User: The target is ACR, a protein from Archaea, possibly just one domain of it. Its sequence is: MIRNKTSKKVLARNLKHCHSAWAKGLGCMFTFSMKHALIFHFKKQAYADLHMFFVFHPIDVLWLDGKKRVVDLEKKLLPFTYRSARCKSKFVLEFEPGTIQKTRTKLGDLIYFANNA

The starting binder is a helical minibinder of 87 residues: SLKEEIKSALLNFPKIVMPEEGREELAEELAEILVEKAKENPEKLIDMLKQGYDFVKNNPDYKDQADKEAAIALLETLIEIIKKAAQ

Co-folded model of the target and the binder:
């Protein structure tokens, strides 16, 4: 389960942790909908650019720092686009489109998820 | 080769959408994935690309029409490349 602790809303009930470059490369590629939220883990805070090549649906994205605070977000990132990172982050979370709006998630919000569940 | 044709199509994608640094490595990685999928089931891959084409073509949310048109052109090119290779 992923929760926004600031807005007190559930972001996703099902999640998959991605730690390897291979898992990151196969995240949403060749999918037509989100089955579960994705959490990409980075060893150190870094600029985490995203590409949407061969992702056949939009997604909502959160970039989190090491304290799991939202440092950047994108609503409805579209197929075949590229989104440059604006801030360093330690986690990138991907959700079905509309999640950010319905949970009223904003910059600075504190996010909860269990590590490696 | 199929990989080289796919990689070339990806590298012709406008650099505004794909950054200059790292685009050759990204194109190589994407081409490898597409080649593997084409070897496994080319008809399924073509169907997925056609569905992606329809999504992009019919989606009103693209802010930049040039990005939308570039994606459509890439998908058309990839479908044609994979169809030819599957003959």
């Amino acid at each position: 389960m992923i929760r926004n602790k600031t807005s007190k809303k559930v972001l996703a009930r099902n999640l998959k942790h991605c730690h390897s470059a291979w898992a990151k490369g196969l995240g949403c590629m060749f999918t037509f909908s989100m089955k579960h939220a994705l959490i990409f883990h980075f060893k150190k805070q870094a600029y985490a650019d995203l590409h949407m090549f061969f992702v056949f649906h939009p997604i909502d994205v959160l970039w989190l720092d090491g304290k799991k605070r939202v440092v950047d977000l994108e609503k409805k990132l579209l197929p075949f686009t590229y989104r440059s990172a604006r801030c360093k982050s330690k986690f990138v979370l991907e959700f079905e489109p509309g999640t950010i709006q319905k949970t009223r998630t904003k910059l600075g919000d504190l996010i909860y998820f269990a590590n490696n569940a | 080769s199929l990989k080289e044709e796919i990689k070339s199509a990806l590298l012709n994608f406008p650099k505004i959408v794909m950054p200059e640094e790292g685009r050759e490595e990204l194109a190589e990685e994407l081409a490898e994935i597409l080649v593997e999928k084409a070897k496994e089931n080319p008809e399924k891959l073509i169907d997925m690309l056609k569905q992606g084409y329809d999504f992009v073509k019919n989606n009103p949310d693209y802010k930049d029409q040039a990005d939308k048109e570039a994606a459509i052109a890439l998908l058309e090119t990839l479908i044609e490349i994979i169809k030819k290779a599957a003959q």

What is the site like?

Advisor: It is mostly loops, rich in exposed aromatic side chains: the target's F30, F32, F53, F54, F56, F80 and Y82, with a charged K76 nearby. All structures and outcomes here are computed, not measured. Each candidate is compared with the working design, the best so far.

User: The binder's V56, in helix 3, touches the target's F80. Is V56->Y bad news for binding?

Advisor: Yes, the prediction is bad news. Tyrosine reaches the target's F56 and P79 as well as F80, but contacts elsewhere with its F32, P58 and L78 disappear. The larger ring may nudge its neighbours out of place.

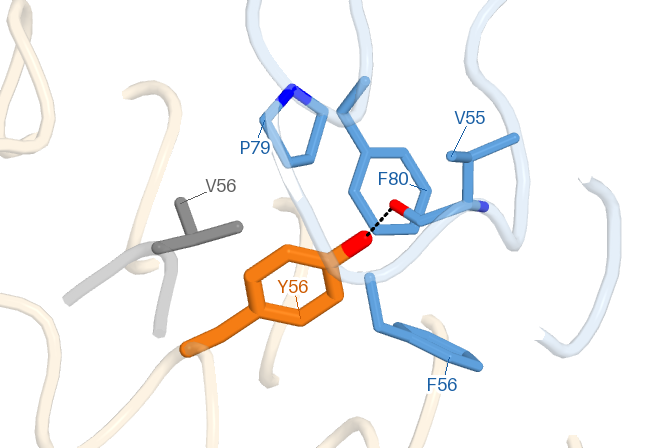
V56->Y beside the target's F56, P79 and F80, with the old side chain gray, the new one orange and target residues blue. Dashes in these pictures mark polar contacts in a single prediction; the description keeps to bonds found in a majority of the models.

User: The binder's L30, in helix 2, meets the target's M29, F53 and F54, and its L78, in helix 4, meets F54. Is L30->I with L78->W an upgrade?

Advisor: No, a large predicted downgrade. Isoleucine loses the target's M29, and tryptophan still meets only F54. Either the altered branching or the added bulk could spoil the fit around that ring.

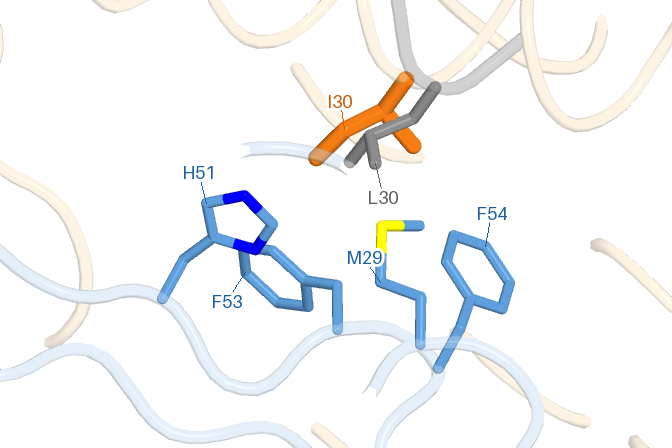
L30->I with the target's M29, H51, F53 and F54.

User: In helix 1, the binder's F13 rests against the target's F53. Is F13->W harmful or helpful to the complex?

Advisor: Neither; it is modelled as roughly neutral. Tryptophan keeps the target's F53 and adds F80, so there seems to be room for a larger ring but little reward.

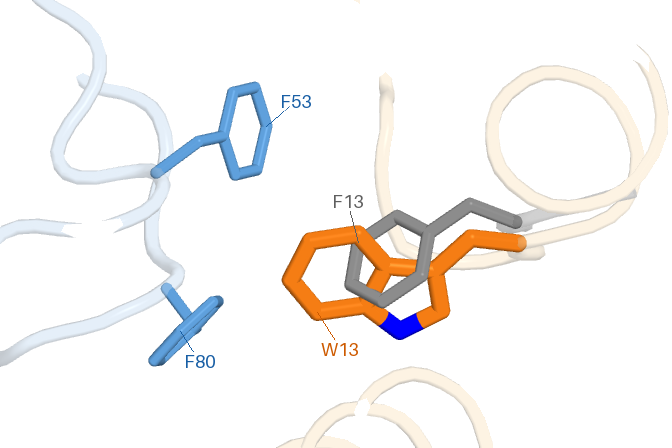
F13->W with the target's F53 and F80.

User: In helix 3, the binder's L49 touches the target's F54, and its F55 lies against the target's P58 and P79. How do L49->W and F55->M look together?

Advisor: Poor; predicted binding deteriorates sharply. Tryptophan adds the target's F56, methionine abandons both prolines for F32 and F56, and the binder's L30 loses F54. Aromatic rings stack well on proline, so that loss may matter, though crowding by tryptophan could too.

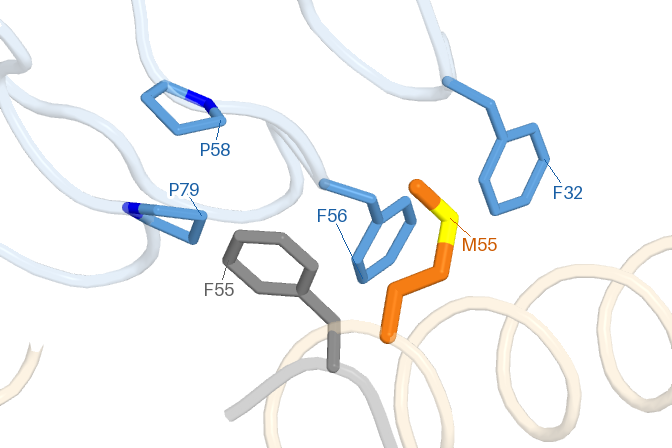
F55->M with the target's F32, F56, P58 and P79.

User: The binder's L26, in helix 2, contacts the target's H51 and F53. Its loop residue D61 touches the target's L78 and forms a salt bridge with K76. Is L26->Q with D61->V bad news?

Advisor: Yes, very bad news in the prediction, and the binder cannot be placed reliably. Valine cannot form a salt bridge and glutamine is less hydrophobic than leucine, so either might contribute.

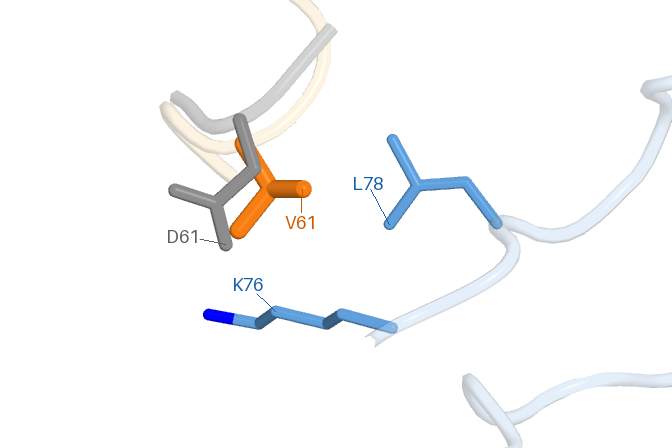
D61->V laid onto the earlier design's pose, near the target's K76 and L78.

User: The binder's L75, in helix 4, touches the target's F80. Is L75->I an upgrade?

Advisor: No, more of a predicted sidegrade. Isoleucine keeps the same contact, probably because it offers similar size and hydrophobicity.

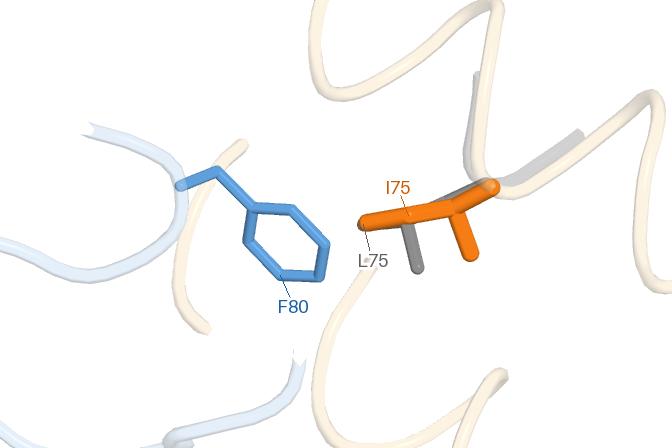
L75->I beside the target's F80.

User: The binder's M48, in helix 3, spans the target's F30 and F32. Is M48->A harmful or helpful alongside L75->F, at that position next to the target's F80?

Advisor: Very harmful, by the prediction. Alanine keeps the target's F32 but loses F30, while phenylalanine keeps F80 and adds F56. Shortening methionine may leave a gap, but the new ring could also be too bulky.

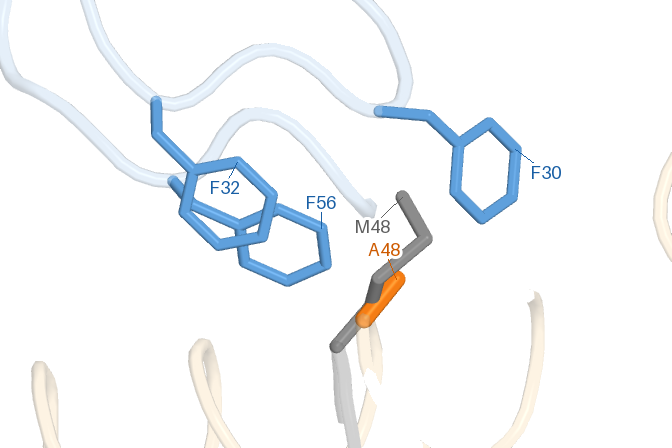
M48->A with the target's F30, F32 and F56.

User: The binder's L34, in helix 2, touches the target's F30 and F54, and its V56 touches F80. How does L34->Y with V56->L look?

Advisor: Poor; computed binding deteriorates greatly, with no trustworthy placement of the binder. Both side chains grow, so crowding is plausible, as with the earlier tyrosine at binder position 56.

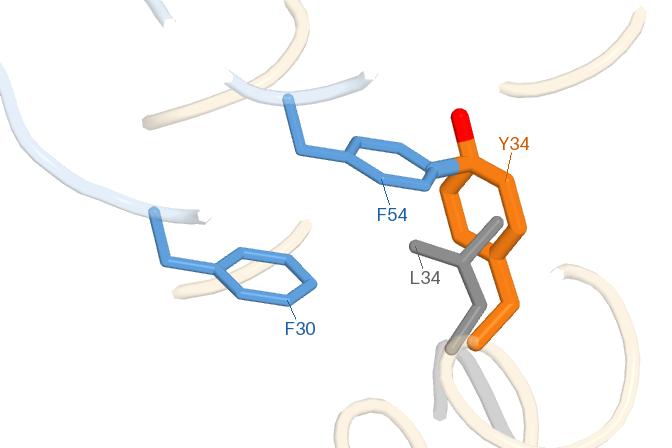
L34->Y with the target's F30 and F54.

User: Take the binder's L34 again, against the target's F30 and F54, plus its Q51 in helix 3, against F32. Is L34->N with Q51->R bad news?

Advisor: No, the prediction is good news, and this candidate becomes the working design. Asparagine keeps the target's F54 but gives up F30, and arginine stays on F32. Arginine can form a cation–π interaction with an aromatic ring, which might help. Still, the contacts don't explain the gain, and neither substitution can take the credit alone.

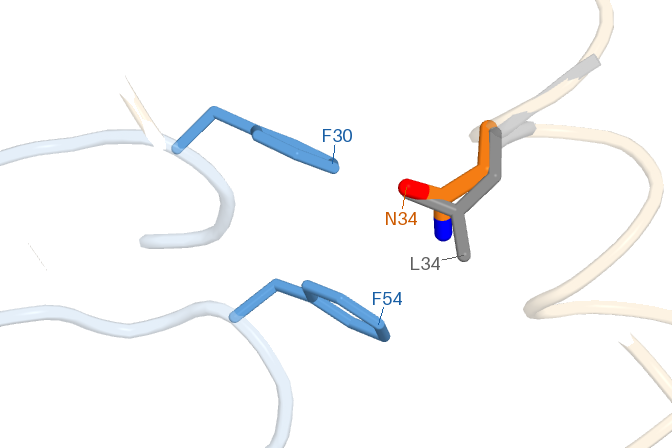
L34->N with the target's F30 and F54.

User: In this working design, the binder's L74, in helix 4, touches the target's F80. Is L74->M an upgrade?

Advisor: No, it is modelled as a sidegrade. Methionine holds the same contact, and the binder's V17 picks up the target's F53. One flexible hydrophobic side chain apparently serves as well as the other.

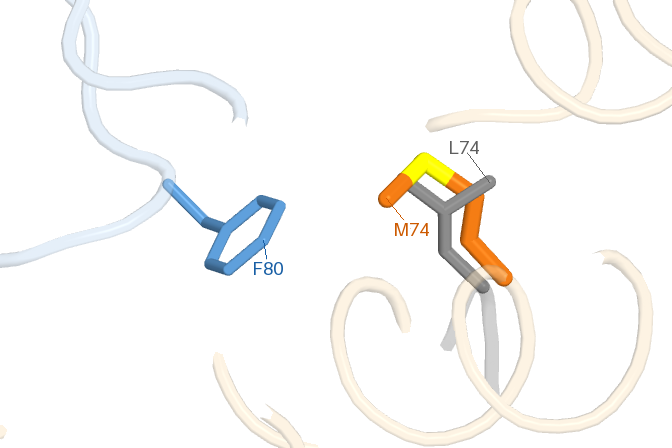
L74->M beside the target's F80.

User: The binder's M48 spans the target's F30 and F32, and its G52, also in helix 3, only grazes F32 and F56. Are M48->E and G52->L together harmful or helpful?

Advisor: Very harmful, as computed. Glutamate trades the target's F30 for F56, leucine reaches F56 and F80, and the binder's D61 sits less closely against K76. A negative charge among aromatic rings is probably costly, and leucine may not fit where glycine does.

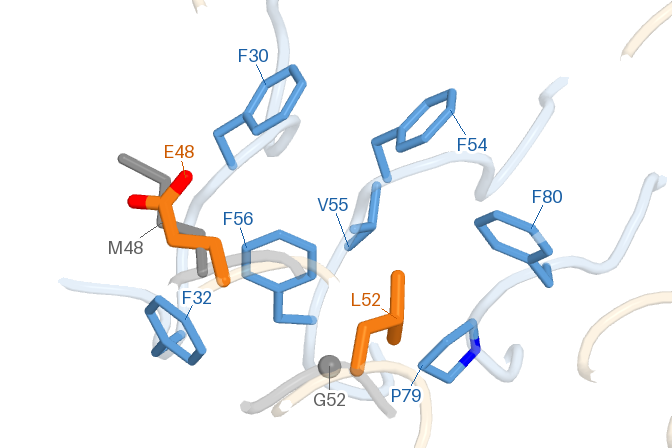
M48->E and G52->L among the target's F30, F32, F56 and F80.

User: The binder's P14, in helix 1, has no lasting contact with the target. How does P14->F look?

Advisor: Promising: predicted binding improves, and this becomes the working design, retaining N34 and R51. Phenylalanine meets the target's F53, as does the binder's V17. The binder's F13 gains the target's F80 and its M48 gains F56, while its I33 loses M29 and its D61 keeps only the salt bridge. The new ring probably helps enclose the target's F53, and removing proline may also let the helix settle differently.

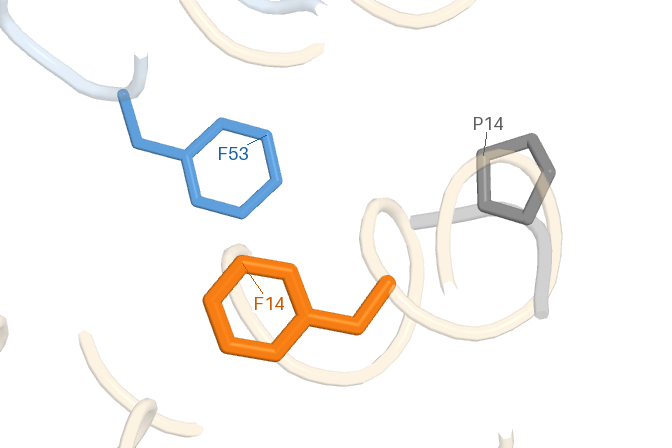
P14->F beside the target's F53, with the old binder laid onto the new pose.

User: The binder's L49 touches the target's F54, and its D61 pairs with K76. Is L49->V with D61->I bad news?

Advisor: Yes, the predicted loss is large, and the binding position becomes uncertain. Isoleucine removes the charge, as valine did at binder position 61, which casts suspicion on the lost salt bridge. However, the shorter V49 might also fall short of the target's F54.

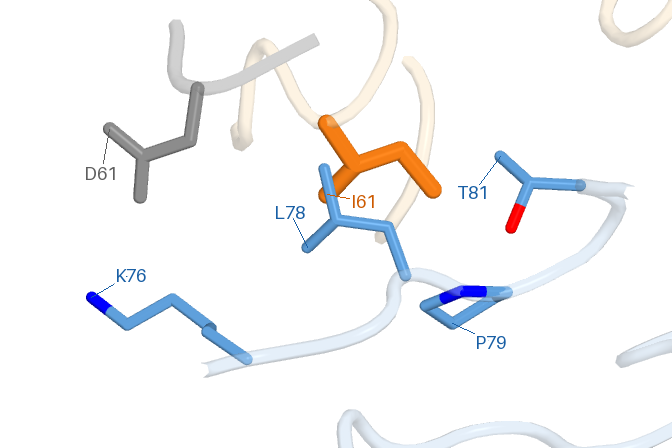
D61->I laid onto the earlier design's pose, near the target's K76, L78, P79 and T81.

User: The binder's F55 lies on the target's P58 and P79, while its E69, in helix 4, makes no consistent contact. Is F55->Y with E69->D an upgrade?

Advisor: No, a predicted sidegrade. Tyrosine keeps both prolines, and aspartate makes no consistent contact either. That fits the idea that an aromatic ring suits this spot, with or without a hydroxyl.

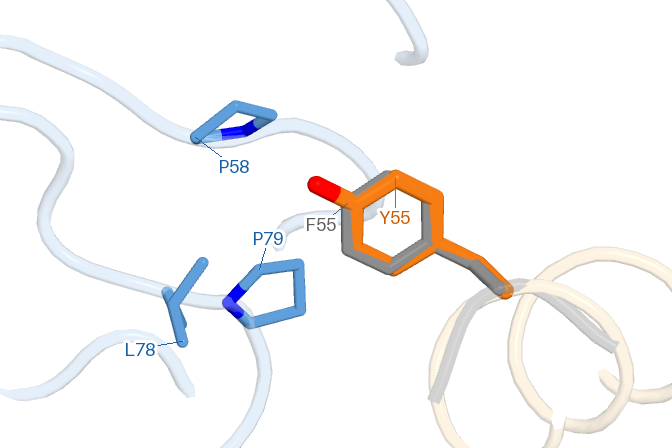
F55->Y with the target's P58, L78 and P79.

User: The binder's K37, in helix 2, leans on the target's F30. Is K37->Q harmful or helpful?

Advisor: Neither; the computed effect is roughly neutral. Glutamine still touches that ring, suggesting that the positive charge is dispensable.

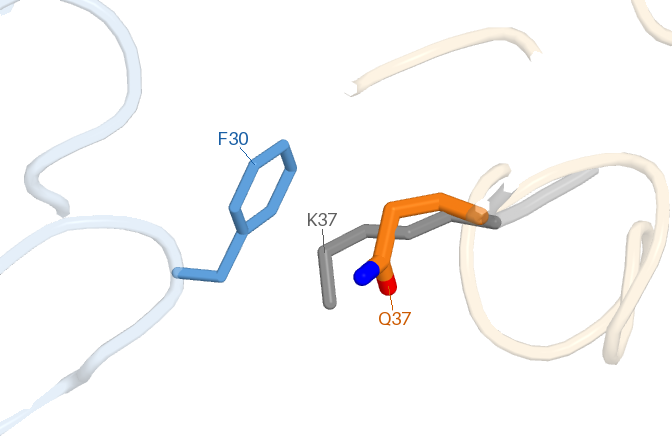
K37->Q beside the target's F30.

User: The binder's G52 now just brushes the target's F56, and its L75 touches F80. How do G52->M and L75->W look?

Advisor: Poor; predicted binding deteriorates. Methionine reaches the target's F56, P79 and F80, and tryptophan stays on F80. The binder's D61 regains close contact with the target's K76 and L78, but its L49 loses F54, its Y62 loses T81 and its A71 loses F80. Added bulk at either position may wedge the surfaces apart.

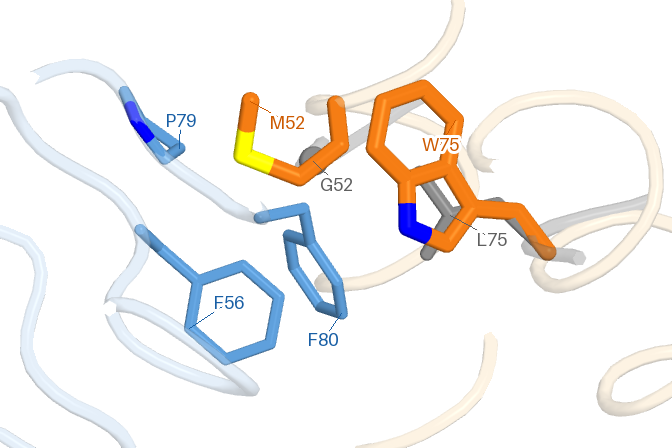
G52->M and L75->W with the target's F56, P79 and F80.

User: The binder's L26 contacts the target's H51 and F53. Is L26->K bad news?

Advisor: No, neither good nor bad in the prediction. Lysine keeps the target's H51 and loses F53, perhaps affordably because the binder's F14 now helps cover it. This tolerance hints that D61->V was the greater problem when paired with L26->Q, although that candidate lacked F14.

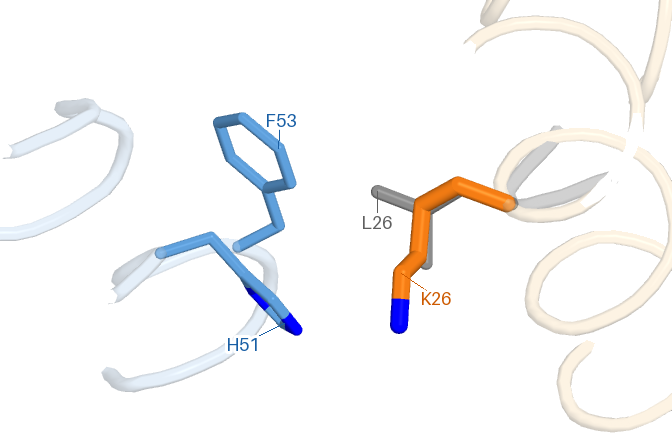
L26->K with the target's H51 and F53.

User: Which design is best overall?

Advisor: The one carrying P14->F, L34->N and Q51->R, which is predicted to bind far better than the start, with a confidently modelled interface: SLKEEIKSALLNFFKIVMPEEGREELAEELAEINVEKAKENPEKLIDMLKRGYDFVKNNPDYKDQADKEAAIALLETLIEIIKKAAQ

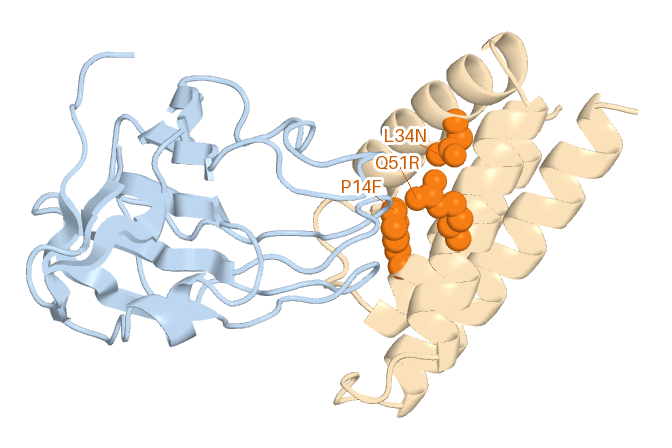
The final complex, with the target pale blue, the binder pale orange and the side chains that differ from the start as orange spheres.

User: What does this target want from a binder?

Advisor: The predictions favor close-fitting hydrophobic cover for its aromatic loops. The target's F53 is surrounded by the binder's F13, F14, V17, M18 and L30, and a ring at binder position 14 is the only improvement traced to a single substitution. The target's F54 is met by leucines at binder positions 10, 30, 49 and 78, and its F80 by modestly sized aliphatic residues at 71, 74 and 75.

They also favor the binder's M48 across the target's F30, F32 and F56, phenylalanine or tyrosine at binder position 55 against the prolines, and the binder's N34 and R51 as a pair. The binder's D61 supplies the salt bridge to the target's K76, and its Y62 hydrogen-bonds to the backbone of the target's P79. Binder positions 26 and 37 tolerate some polar side chains.

The predictions argue against enlarging the binder's V56. Less certainly, since these come only in pairs, they disfavor replacing its L49, filling in G52, putting rings at 34, 75 or 78, shortening or charging M48, and making D61 hydrophobic. Reaching more target residues often brings no predicted gain, especially when existing contacts are lost.